The target was a (2Fe-2S)-binding protein from Pseudomonadota.

Target sequence: MSYVTLCKAKNIMEGELAAFSIDGDDVMLVWPDGGEMKAFQGTCPHQKVPLWSTFNGRIITCQFHNWVFDGRTGKGLSPTGCELKEYPLRIEDGMVQVQLQP

Starting nanobody sequence: QVQLVESGGGSVQPGGSLRLSCVVSGYTYSIYFMGWFRQVPGKGLEWVSGIRVPSGTTYYADSVKGRFTISQDNAKNTVYLQMNSLKPEDTAMYYCAALILGSGGEIIGPYWGKGTQVTVSS

In silico complex, binder last:
Amino acid sequence: MSYVTLCKAKNIMEGELAAFSIDGDDVMLVWPDGGEMKAFQGTCPHQKVPLWSTFNGRIITCQFHNWVFDGRTGKGLSPTGCELKEYPLRIEDGMVQVQLQP
Amino acid sequence: QVQLVESGGGSVQPGGSLRLSCVVSGYTYSIYFMGWFRQVPGKGLEWVSGIRVPSGTTYYADSVKGRFTISQDNAKNTVYLQMNSLKPEDTAMYYCAALILGSGGEIIGPYWGKGTQVTVSS
């Protein structure tokens, strides 16, 4: 189990999305309104291009193809037929950490 | 301040070719990803092509695959879009955009150029 550090937890606010490239992996931190901070894959499932996303506190929208995902679950919203992989996340000593490999 | 300047737009007949250029300056960190987007007035932005920097891995929208080629010249901080077999539906304002990689691995941006017009008509 290897966790990598992304940022200080205080740098992310509820309703925000932040993207990272760490050790060759693209990762998004997403904190939906009324939900929990989660970590998702930072690439589009279709072409593996970096997700160039906007977030309104509920819906992640990929600007490349206007694919939309639920910010709480990473699941595609109809008609998007795919989902974002979720990574385990923990906060240790005020730092957000994610497990990119099992 | 990061600045992107597009050039190479113009008018061509269907079946013609154009080459767009985008020069990036003013960044303190490294460039992570460069992309081309286009917009027809009254419509949303449409992604066209992208390239990871410096690796050179390229990506294309299905509508342009096989006709457009994105490339880079890292020595000149320039990205090109070669557009072949142009169609009237390719008519749009073309914008260059960049994502910058910060010191802690955070992806910063996007930063946008002002656009260059491409018109394909007979």
């Amino acid at each position: 189990m290897s966790y990598v550090t992304l940022c200080k937890a205080k740098n992310i606010m509820e309703g925000e999305l932040a993207a990272f490239s760490i050790d060759g992996d693209d990762v998004m931190l997403v904190w939906p309104d009324g939900g929990e901070m989660k970590a998702f894959q930072g690439t589009c499932p279709h072409q593996k291009v970096p997700l160039w996303s906007t977030f309104n506190g509920r819906i992640i929208t990929c600007q490349f193809h206007n694919w939309v995902f639920d910010g709480r679950t990473g699941k595609g919203l109809s008609p998007t037929g795919c989902e974002l992989k979720e990574y385990p996340l923990r906060i240790e000593d005020g730092m957000v950490q994610v497990q990119l490999q099992p | 301040q990061v600045q992107l300047v597009e050039s190479g737009g113009g008018s061509v007949q269907p079946g013609g070719s154009l080459r767009l250029s985008c020069v990036v300056s003013g960044y303190t960190y490294s460039i992570y990803f460069m992309g081309w987007f286009r917009q027809v007035p009254g419509k949303g932005l449409e992604w066209v092509s992208g390239i990871r920097v410096p690796s050179g891995t390229t990506y294309y929208a299905d509508s342009v695959k096989g006709r457009f080629t994105i490339s880079q010249d890292n020595a000149k901080n320039t990205v090109y879009l070669q557009m072949n077999s142009l169609k009237p539906e390719d008519t749009a304002m073309y914008y260059c955009a960049a994502l910058i990689l910060g010191s802690g691995g955070e992806i910063i941006g996007p930063y946008w150029g002002k656009g260059t017009q491409v018109t394909v008509s007979s």

Every structure and effect reported here was computed by modelling the interface, not measured.

## Round 1: Positions 33, 52 and 105

With Phe33 to Val, Arg52 to Tyr and Gly105 to Leu present, the binder's hold on the target was predicted to loosen. In the starting design, which served as the baseline, Phe33 lay against target Val49, Pro50, Trp52 and Phe64, while Arg52 formed a salt bridge with target Asp26. The variant could not be placed reliably, so the loss of these interactions was only a plausible cause.

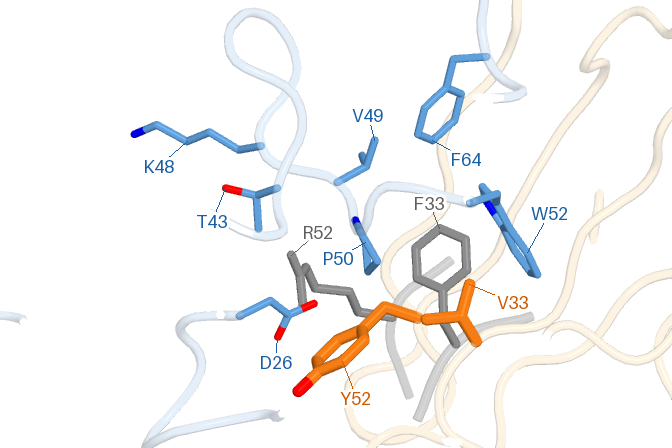
Phe33 to Val and Arg52 to Tyr, with old side chains gray, new ones orange and target residues, including Asp26, Pro50 and Trp52, blue. The close-ups each come from a single predicted structure, whose polar contacts are dashed; the discussion ignores those that don't recur across predictions.

## Round 2: Positions 52, 106 and 107

Computationally, the binder carrying Arg52 to Trp, Glu106 to Asp and Ile107 to Thr bound far less favorably than the baseline. Besides its salt bridge, Arg52 had hydrogen-bonded to the backbone of target Lys48, and Ile107 had covered target Ala19, Phe20 and Ser21. Tryptophan lacks arginine's charge and threonine offers less nonpolar surface than isoleucine, but no dependable structure emerged to test either explanation.

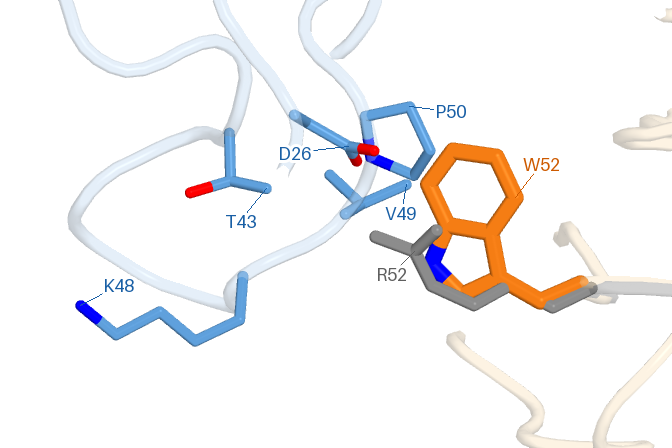
Arg52 to Trp, superimposed on the earlier design's pose, near target Asp26, Lys48 and Pro50.

## Round 3: Positions 33, 59 and 107

The form with Phe33 to Trp, Tyr59 to Trp and Ile107 to Phe was predicted to grip the target much less tightly. Tyr59 had rested on target Gln47, Lys48 and Val49. All three substitutions enlarged side chains already in contact, which suggested crowding, although the variant's binding geometry remained uncertain.

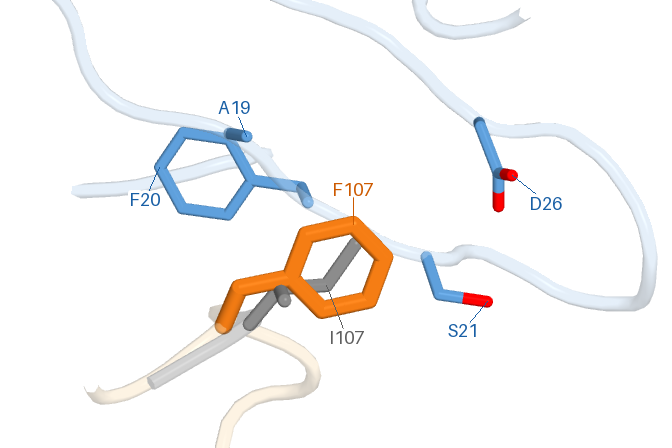
Ile107 to Phe beside target Ala19, Phe20, Ser21 and Asp26.

## Round 4: Position 107

After Ile107 to Val, predicted binding to the target improved. Valine kept the backbone hydrogen bond with target Ala19 and the packing against Ala19 and Phe20, but no longer reached Ser21. Both residues are β-branched and suit an extended backbone, and the contacts did not explain the gain. Val107 entered the baseline.

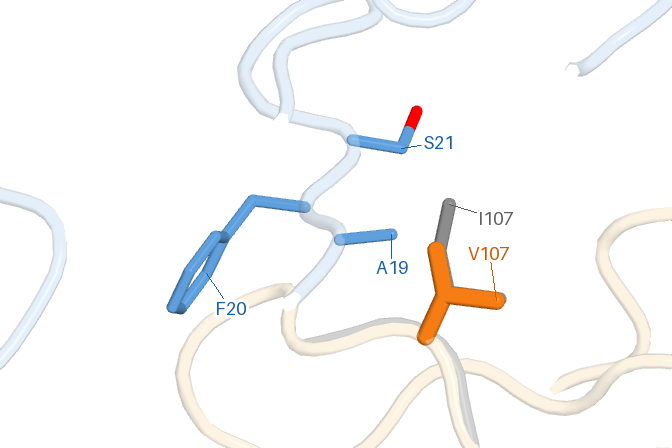
Ile107 to Val beside target Ala19, Phe20 and Ser21.

## Round 5: Positions 32, 59 and 97

Once Tyr32 to Val, Tyr59 to Lys and Ala97 to Gly were present, the binder's hold was expected to loosen greatly. Tyr32 had hydrogen-bonded to target Asp26, Tyr59 had lain along target Lys48, Val49 and Pro50, and Ala97 had touched target Trp52. No trustworthy complex was obtained, but lost packing, the missing hydroxyl at position 32 and a positive charge near Lys48 could each have contributed.

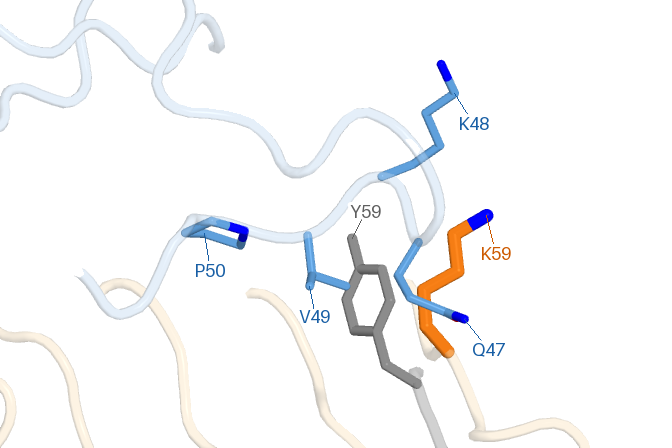
Tyr59 to Lys near target Gln47, Lys48, Val49 and Pro50.

## Round 6: Position 99

In the computation, the binder carrying Leu99 to Ile bound less favorably than the baseline. Both isomers leaned on target Trp52, so the contacts offered no reason for the difference. Leucine was retained.

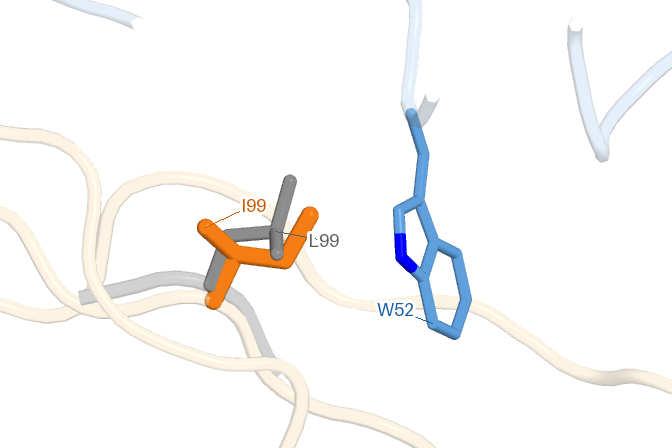
Leu99 to Ile beside target Trp52.

## Round 7: Position 33

The Phe33 to Ser form of the binder had a weaker predicted grip. Phenylalanine had spanned target Val49, Pro50, Trp52 and Phe64, whereas serine made no persistent contact. This single substitution suggested that the hydrophobic patch formed by these loop residues needed a sizeable nonpolar partner.

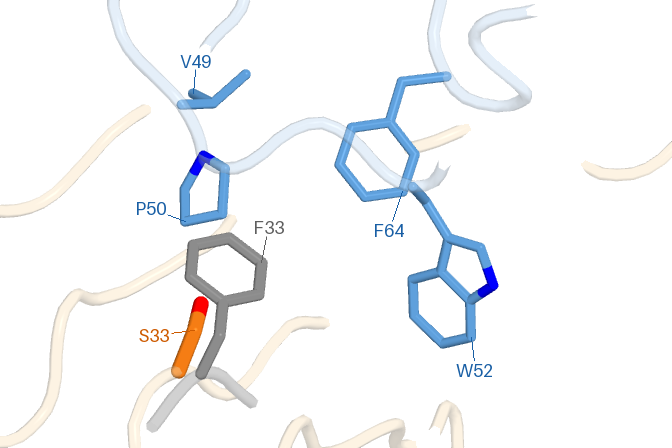
Phe33 to Ser near target Val49, Pro50, Trp52 and Phe64.

## Round 8: Positions 33, 52 and 105

Following Phe33 to Met, Arg52 to Met and Gly105 to Ile, modelled binding was reduced. Met33 covered the hydrophobic patch except for target Phe64. Met52 still touched target Pro50 but lost the salt bridge to Asp26 and the hydrogen bond to Lys48. Ile105 preserved glycine's backbone bond with target Ser21 and added packing against Leu6 and Phe20.

Other contacts shifted too: binder Phe37 gained target Gln63, for example, while binder Trp112 left target Trp52. The gains apparently failed to offset the losses, though no single substitution could be blamed.

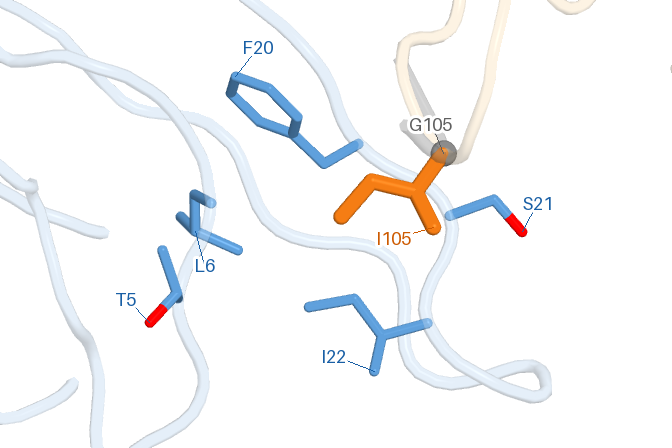
Gly105 to Ile near target Leu6, Phe20 and Ser21.

## Round 9: Positions 33, 59 and 101

With Phe33 to Ser, Tyr59 to Ser and Leu101 to Pro in place, the binder's hold was predicted to slacken sharply. Both aromatic rings had rested on target Val49 and Pro50, while Leu101 had only grazed target Ser21. The variant's position was unresolved. Removing both rings probably compounded the loss seen in round 7, and proline may also have constrained the binder's CDR3 loop.

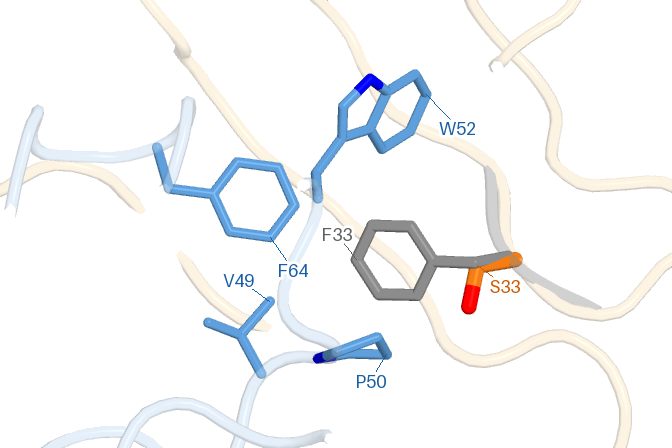
Phe33 to Ser, superimposed on the earlier design's pose, near target Val49, Pro50, Trp52 and Phe64.

## Round 10: Positions 99, 106 and 107

Computationally, the binder carrying Leu99 to Ile, Glu106 to Lys and Val107 to Tyr bound more favorably than the baseline. Ile99 and Lys106 kept their predecessors' target partners, Trp52 and Phe20 respectively. Tyr107 retained valine's contacts, extended to target Ser21 and Pro50, and hydrogen-bonded to Asp26. Binder Tyr32 also gained a hydrogen bond to target Ser21.

Tyrosine's reach and polar tip offered a likely explanation, although this round did not isolate it. All three substitutions were carried forward.

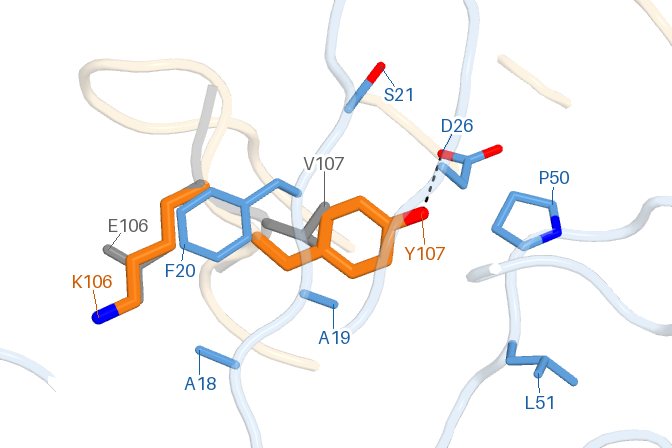
Val107 to Tyr and Glu106 to Lys near target Ala19, Phe20, Ser21, Asp26 and Pro50.

## Round 11: Position 107

The Tyr107 to Ile form was modelled as gripping the target less tightly. Isoleucine maintained the backbone bond with target Ala19 and the packing from Ala19 through Ser21, but lost Pro50 and the hydrogen bond to Asp26. Tyrosine was therefore preferred in this background, plausibly because it could reach the carboxylate, and it stayed in the baseline.

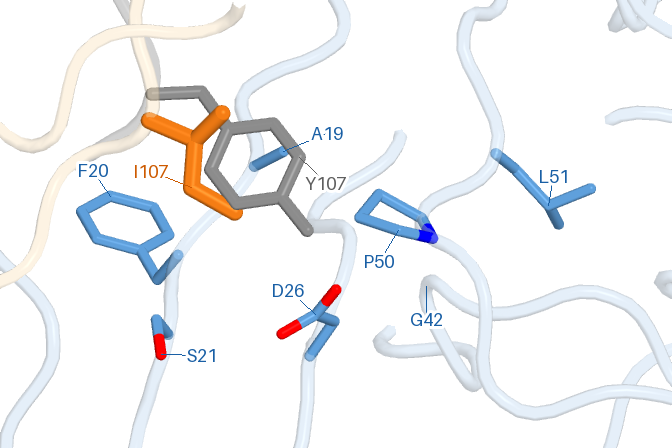
Tyr107 to Ile near target Ala19, Phe20, Ser21, Asp26 and Pro50.

## Round 12: Positions 32, 34 and 103

After Tyr32 to His, Met34 to Ala and Ser103 to Glu, computed binding improved. His32 still touched target Ser21 and hydrogen-bonded to Asp26, but gave up the hydrogen bond to Ser21 and the packing against Asp26 and Pro50. Positions 34 and 103 had no stable target contact before or after. The contacts thus left the gain unexplained, and the three substitutions joined the baseline together.

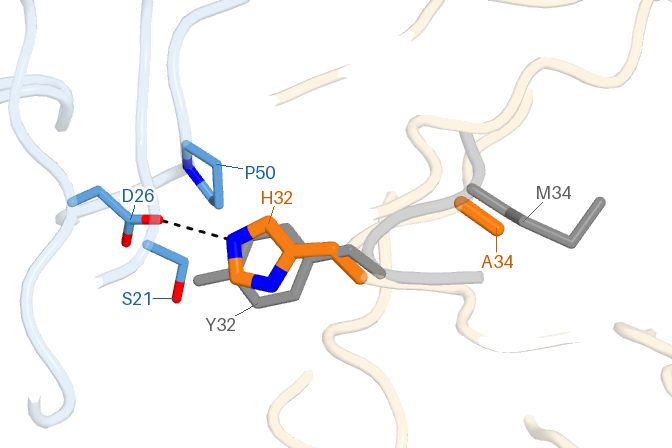
Tyr32 to His and Met34 to Ala, shown with target Ser21, Asp26 and Pro50.

## Round 13: Position 107

With Tyr107 to Phe present, the binder's hold was expected to loosen markedly. Phenylalanine kept the backbone bond and existing packing, and also lay against target Asp26 and Pro50, but could not hydrogen-bond to Asp26. Since only the hydroxyl had been removed, that bond appeared important. Leaving a nonpolar ring against the carboxylate may have added to the penalty.

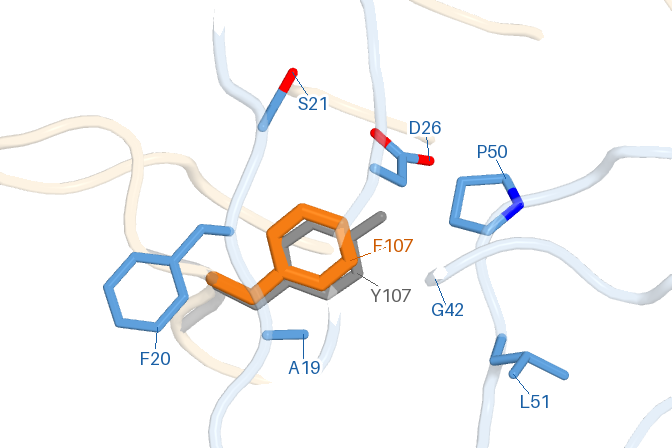
Tyr107 to Phe near target Ala19, Phe20, Ser21, Asp26 and Pro50.

## Round 14: Positions 99, 106 and 107

The binder carrying Ile99 to Leu, Lys106 to Glu and Tyr107 to Ile was computed to bind less favorably than the baseline. Among these restored starting residues, Leu99 touched target Pro50 as well as Trp52, and Glu106 remained on target Phe20. Ile107 met target Asp26 without a hydrogen bond, consistent with the apparent value of tyrosine's hydroxyl.

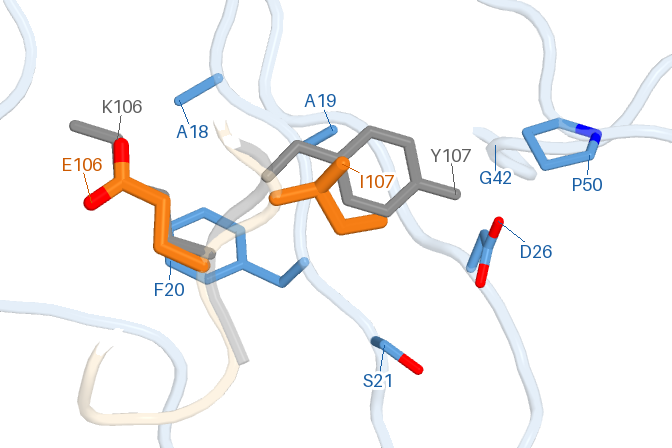
Tyr107 to Ile and Lys106 to Glu near target Ala19, Phe20, Ser21 and Asp26.

## Round 15: Position 110

The Pro110 to Asn form was predicted to grip less tightly. Both residues contacted target Trp52, and binder Ile99 even gained target Pro50, so no lost contact accounted for the result. Proline's rigid, nonpolar ring may have suited the indole better or helped to hold CDR3 in shape.

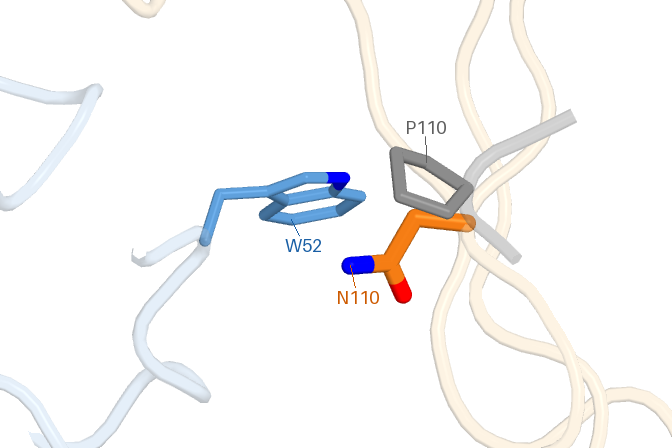
Pro110 to Asn beside target Trp52.

## Round 16: Positions 103, 106 and 107

Following Glu103 to Ser, Lys106 to Glu and Tyr107 to Ile, predicted binding was greatly reduced. Position 103 still lacked a lasting contact, and Glu106 stayed against target Phe20. As in round 14, position 107 lost its hydrogen bond to target Asp26, and binder Leu101 left target Ser21. The two variants differed only at positions 99 and 103, but their contacts did not explain the steeper decline here.

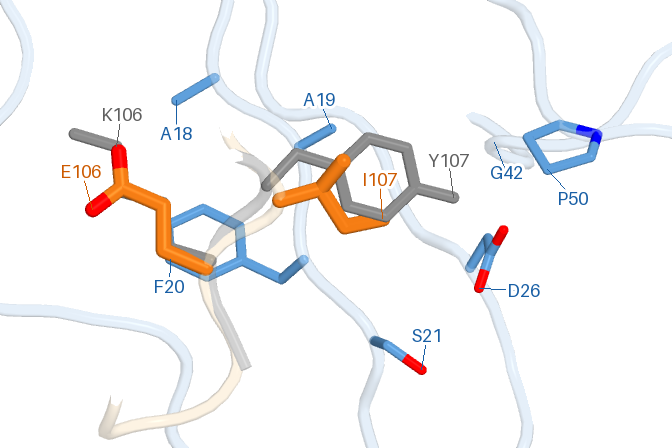
Tyr107 to Ile and Lys106 to Glu, shown with target Ala19, Phe20, Ser21 and Asp26.

## The resulting design and the target's preferences

The best design was the baseline established in round 12, which was predicted to bind far better than the starting nanobody and had a confidently modelled interface. Numbered sequentially along the chain rather than by an antibody scheme, it carried Tyr32 to His, Met34 to Ala, Leu99 to Ile, Ser103 to Glu, Glu106 to Lys and Ile107 to Tyr.

Final sequence: QVQLVESGGGSVQPGGSLRLSCVVSGYTYSIHFAGWFRQVPGKGLEWVSGIRVPSGTTYYADSVKGRFTISQDNAKNTVYLQMNSLKPEDTAMYYCAAIILGEGGKYIGPYWGKGTQVTVSS

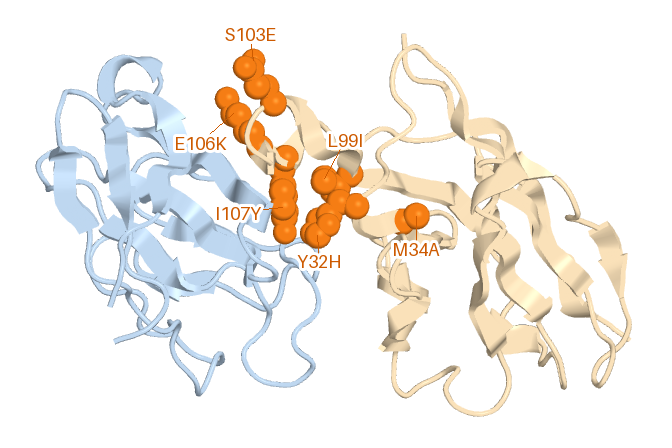
The whole final complex, with the target pale blue, the binder pale orange and side chains that differ from the start as orange spheres.

The predictions favored a binder that engaged three features of the target. Along the strand from Ala19 to Ser21, binder Gly105 and Tyr107 supplied backbone hydrogen bonds while Lys106 lay on Phe20. Target Asp26 received polar partners in binder His32, Arg52 and Tyr107, with the clearest evidence supporting a hydroxyl-bearing ring at position 107. The target loop from Lys48 to Trp52 was covered by binder aromatics Phe33 and Tyr59, and its tryptophan was further surrounded by nonpolar Phe37, Ala97, Ile99, Pro110 and Trp112.

His32, Ala34, Ile99, Glu103 and Lys106 were favored only in combinations, and Ile99 alone had been unfavorable. The predictions argued against removing the hydroxyl of Tyr107, placing a small polar residue at position 33 or exchanging Pro110 for asparagine. They also disfavored every variant that replaced Arg52 or Tyr59, although neither was changed alone.